The starting design is an antibody Fv directed at a DUF6894 domain-containing protein from Alphaproteobacteria, and it sits across the target's helical surface and neighboring loops.

Target: MPRYYFDIKDGQDFPDAEGSEWPDLNAARVEAVRYAAEVLKEMPERFWHCEAWLMSVFDQHRQPLFTLKFVAETAPLPKAA

Starting design: VH: QVQLQESGPGLVKPSETLSLTCTVSGFSDSFYADHWVRQAPGKGLEWLGVIFIFSSTKYNTPFTSRLTISVDTSKNQFSLKLSSVTAADTAVYYCARRSGRNGHHWGQGTLVTVSS VL: EIVLTQSPDFQSVTPKEKVTITCRASQSVGIDLHWYQQKPDQSPKLLIKHASTLLSGIPSRFSGSGSGTDFTLTINSLEAEDAATYYCQQSDTTPYTFGQGTKLEIK

All structures are computed, and each mutation's effect is inferred from the predicted interface rather than measured. Numbering is sequential along each chain. Binder residues are marked HC (heavy chain) or LC (light chain), and unmarked residues belong to the target.

HC Phe31, HC Phe52, HC Ile53 and HC Phe54 cover a largely hydrophobic patch that includes Ile8, Phe14, Val39 and Met43. In CDR-H3, HC Arg98 forms salt bridges with Glu38 and Glu42, and HC Arg101 with Glu31 and Glu38. The light chain reaches Arg34 and Lys41. Each mutant is compared with the reference, the best design so far.

Under HC Arg101Pro/LC Thr94Phe, predicted affinity moves sharply upward. The proline gives up both salt bridges but stays against Glu31 and Tyr35 and adds Phe6, while the CDR-L3 phenylalanine only grazes Glu42. Elsewhere, HC Ser99 and HC His105 engage Glu18, LC Lys49 pairs with Glu31, and HC Asp29 leaves Pro15. A compact ring plausibly suits the aromatic site, although neither mutation is tested alone. Both enter the reference.

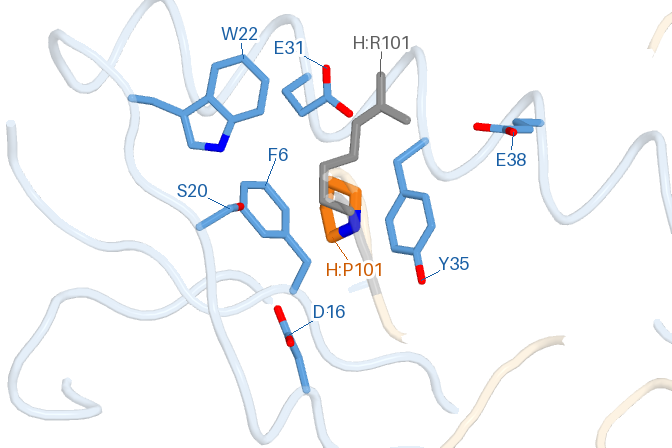
HC Arg101Pro near Phe6, Glu31 and Tyr35, with the old side chain gray, the new one orange and target residues blue. Each close-up shows one of several predicted models, with close polar atoms joined by dashes; the discussion ignores those that don't recur across predictions.

HC Tyr32Leu, in CDR-H1, is predicted to be an affinity-neutral change. The tyrosine lies against Val39, Glu42 and Met43 and hydrogen-bonds to Glu42, whereas leucine meets Ile8 and Tyr35. One set of contacts appears to compensate for the other, and the reference stands.

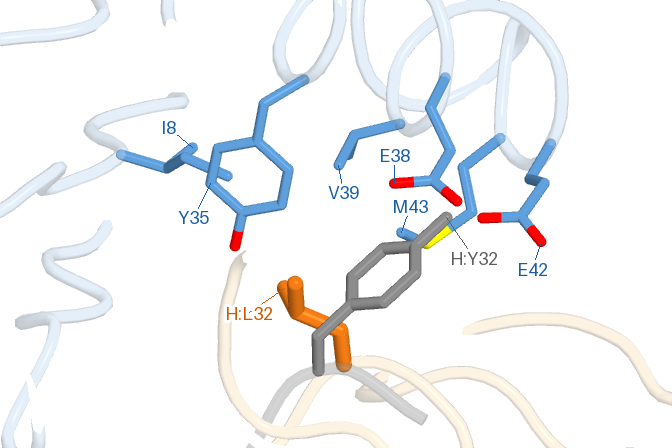
HC Tyr32Leu with Ile8, Tyr35, Val39, Glu42 and Met43.

With HC Asn102Leu/Gly103Arg, modelled binding worsens. Leucine preserves the CDR-H3 contacts with Ser20 and Trp22, and arginine adds salt bridges to Asp16 and Glu18 and a hydrogen bond to the Gly19 backbone, while HC His105 loses Glu18. These mostly added contacts do not explain the decline, though the loop may need glycine's flexibility. Neither mutation is kept.

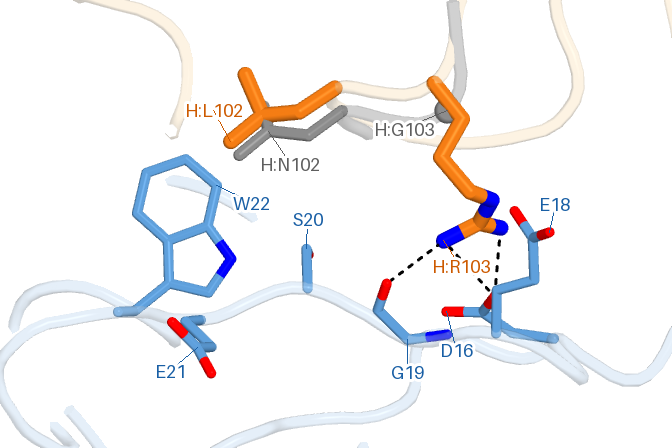
HC Asn102Leu/Gly103Arg with Asp16, Glu18, Gly19, Ser20 and Trp22.

If the binder is given HC Ile53Phe, it will likely bind about as well as before. Either CDR-H2 side chain rests on Phe14, and neighboring HC Phe54 trades Gln12 and Phe14 for Met43. The added bulk seems only to redistribute packing, so isoleucine stays.

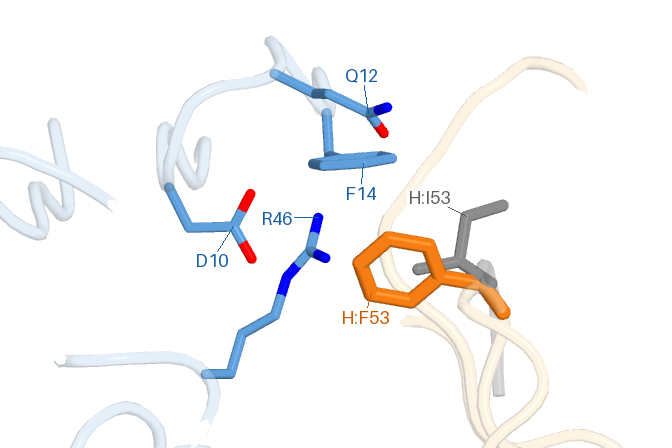
HC Ile53Phe beside Gln12 and Phe14.

Under HC Pro101Met, computed affinity moves downward. Methionine retains the proline's partners and reaches Trp22, but the LC Lys49 salt bridge to Glu31 and the HC His105 contact with Glu18 disappear. A long, flexible side chain may disturb its surroundings here, and proline is retained.

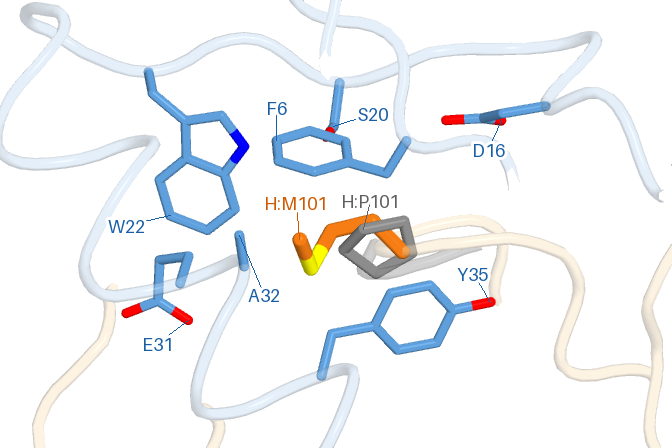
HC Pro101Met among Phe6, Trp22, Glu31 and Tyr35.

The HC Phe27His/Pro101Val mutant is affinity-neutral in the prediction. The CDR-H1 histidine loses only a marginal contact with Ala17. Valine keeps Phe6, Glu31 and Tyr35, adds Ser20 and, unlike methionine, leaves the LC Lys49 salt bridge intact. This fits a preference for compact nonpolar residues at HC 101. The reference is unchanged.

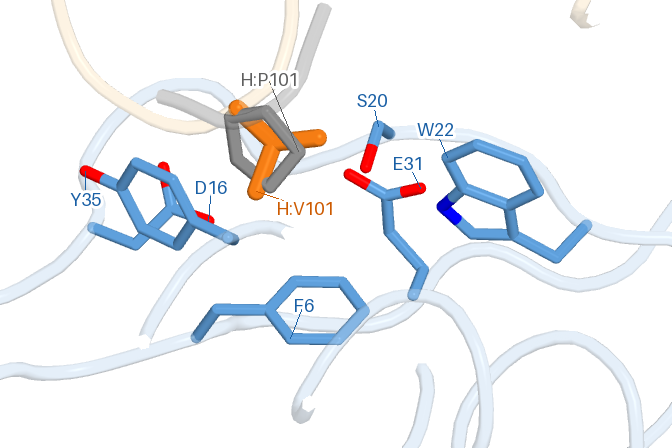
HC Pro101Val among Phe6, Ser20, Glu31 and Tyr35.

For HC Ser30Ala, predicted binding holds. The CDR-H1 serine hydrogen-bonds to the Pro15 backbone, which alanine merely brushes. That bond apparently contributes little, perhaps because water can replace it. The mutation is not adopted.

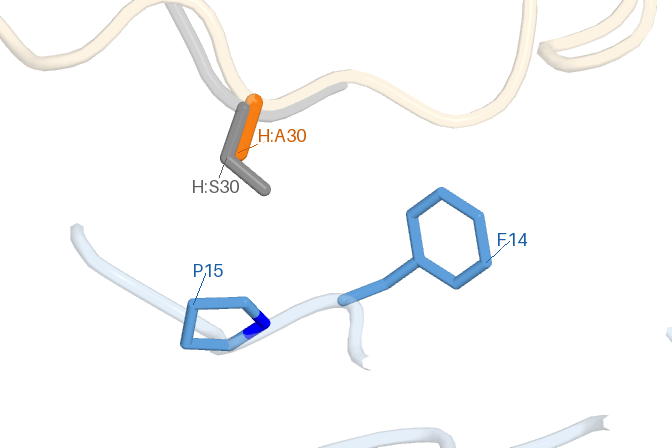
HC Ser30Ala beside Phe14 and Pro15.

Given HC Phe31Tyr, the binder is expected to bind the target better. Although engaged in the starting design, this CDR-H1 phenylalanine has no stable contact in the reference. Tyrosine settles against Ile8, Phe14 and Val39, and this packing appears to outweigh the loss of an LC Tyr96 hydrogen bond to Glu42 and of HC His105 packing against Glu18. The mutant becomes the reference.

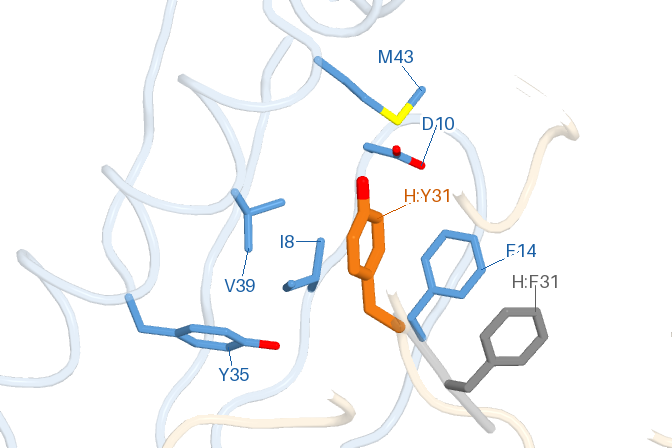
HC Phe31Tyr with Ile8, Phe14 and Val39.

Under LC Thr53Ala/Ser56Ile, in CDR-L2, predicted affinity falls. The threonine lies against Trp22 and hydrogen-bonds to Arg34, and alanine does neither. Isoleucine exchanges a faint contact with Glu21 for packing against Met1. Losing the threonine is the likelier cause, though the two are not separated. Both mutations are dropped.

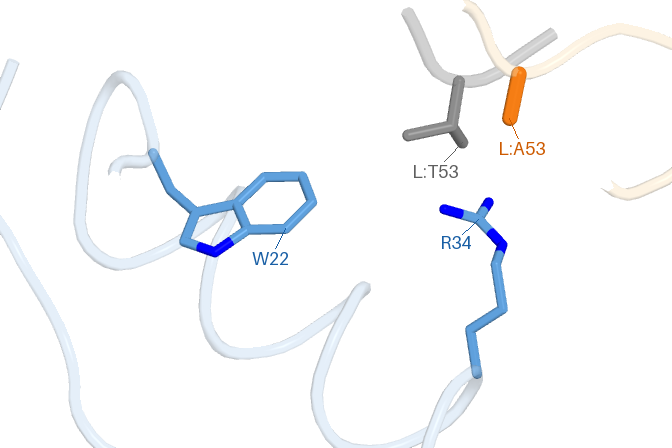
LC Thr53Ala beside Trp22 and Arg34.

In the modelled complex, LC Ile31Gln is an affinity-reducing change. The CDR-L1 isoleucine rests against Arg34, which glutamine scarcely reaches. A branched hydrocarbon probably suits the aliphatic stretch of that arginine better than a polar amide does, and isoleucine remains.

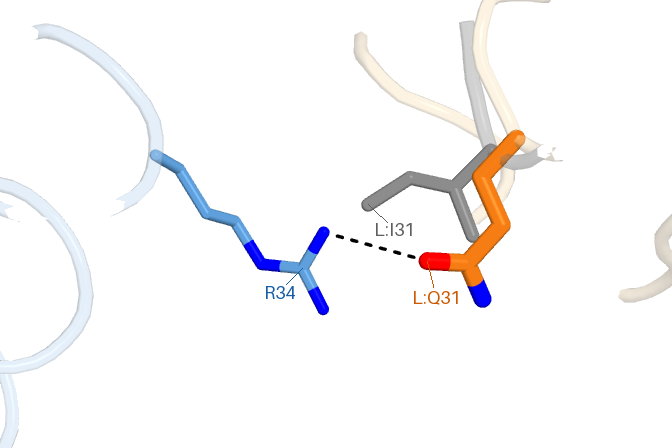
LC Ile31Gln beside Arg34.

With HC Arg98Tyr, predicted binding worsens. The salt bridges to Glu38 and Glu42 vanish, tyrosine finds no lasting partner, and HC Ser99 loses its hydrogen bond to Glu18. New contacts elsewhere with Met43 and Tyr35 do not compensate, suggesting that the acidic pair needs a positive charge opposite it. Arginine is kept.

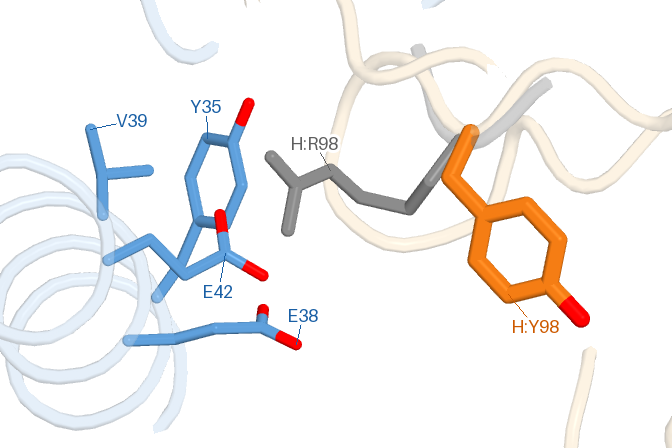
HC Arg98Tyr facing Glu38 and Glu42.

If the binder is given HC Ser99Lys/LC His50Trp, it is expected to bind worse. Lysine forfeits the serine's hydrogen bond to Glu18 and forms no salt bridge in return. The CDR-L2 tryptophan meets Arg34 and Glu38 more fully than histidine does. Either the lost bond or the added bulk could be responsible, and neither mutation is retained.

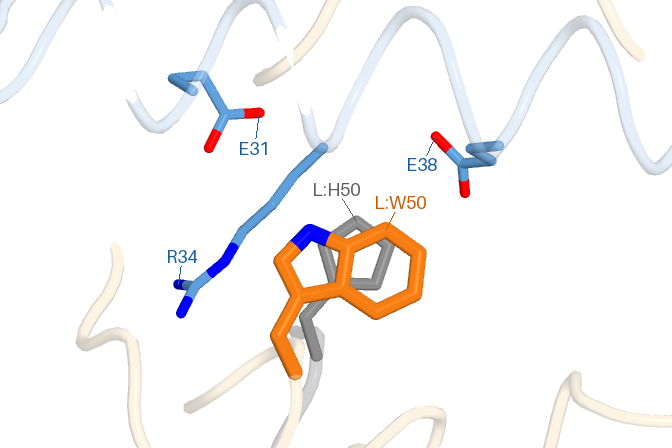
LC His50Trp with Glu31, Arg34 and Glu38.

Under HC Phe54Asp/Ser99Ala, computed affinity hardly moves. Aspartate gives up packing against Gln12, Phe14 and Arg46, and alanine cannot hydrogen-bond to Glu18. Meanwhile HC Tyr31 and HC Ile53 gain Met43, and the HC Gly100 backbone bonds to Tyr35, which may offset the losses. The reference stands.

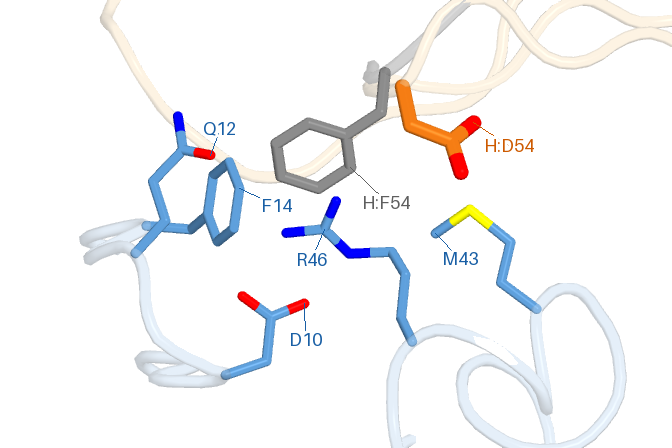
HC Phe54Asp with Gln12, Phe14, Met43 and Arg46.

HC Gly100Phe is predicted to be a strongly affinity-reducing change. Where glycine only skims Tyr35, the ring contacts Tyr35, Glu38, Val39 and Met43. However, HC Arg98 loses Glu42, HC Ser99 loses Glu18 and HC Phe54 loses Gln12. Bulk at this point of CDR-H3 probably displaces its neighbors or strains the loop, and glycine stays.

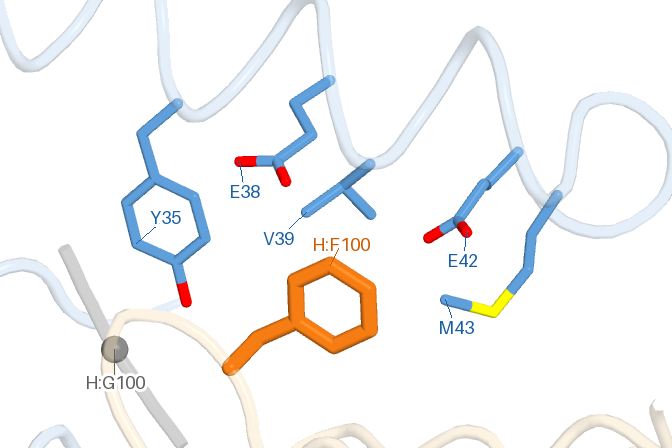
HC Gly100Phe among Tyr35, Glu38, Val39, Glu42 and Met43.

For HC Phe54Asp/Ser56Thr, modelled binding holds. Aspartate exchanges the phenylalanine's contacts for Met43, and threonine loses the serine's slight touch on that residue. HC Tyr31 and HC Ile53 again pick up Met43, supporting the inference that the ring at HC 54 is dispensable. Neither mutation is carried forward.

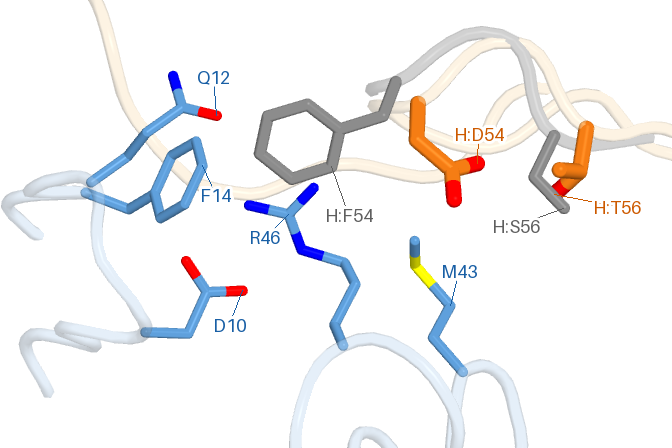
HC Phe54Asp/Ser56Thr with Gln12, Phe14, Met43 and Arg46.

The best design overall carries HC Phe31Tyr/Arg101Pro and LC Thr94Phe. It is predicted to bind far better than the starting design, with a confidently modelled interface.

Final design: VH: QVQLQESGPGLVKPSETLSLTCTVSGFSDSYYADHWVRQAPGKGLEWLGVIFIFSSTKYNTPFTSRLTISVDTSKNQFSLKLSSVTAADTAVYYCARRSGPNGHHWGQGTLVTVSS VL: EIVLTQSPDFQSVTPKEKVTITCRASQSVGIDLHWYQQKPDQSPKLLIKHASTLLSGIPSRFSGSGSGTDFTLTINSLEAEDAATYYCQQSDTFPYTFGQGTKLEIK

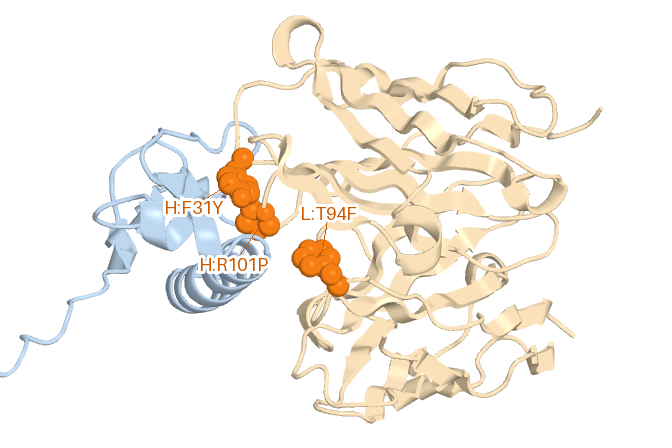
The final complex, with the target pale blue, the binder pale orange and side chains that differ from the start as orange spheres.

Against this target, the predictions favor tyrosine at HC 31 on the Ile8, Phe14 and Val39 patch, arginine at HC 98 opposite Glu38 and Glu42, and a compact nonpolar residue such as proline or valine at HC 101 against Phe6 and Tyr35. Around Arg34, they favor hydrophobic isoleucine at LC 31 and probably a hydrogen-bonding threonine at LC 53. HC positions 27, 30, 32, 53, 54 and 56 tolerate the substitutions tried. The predictions disfavor bulk at HC 100 most strongly, along with long side chains at HC 101 and possibly at HC 99 and HC 103, since extra contacts in CDR-H3 can come at the cost of existing ones.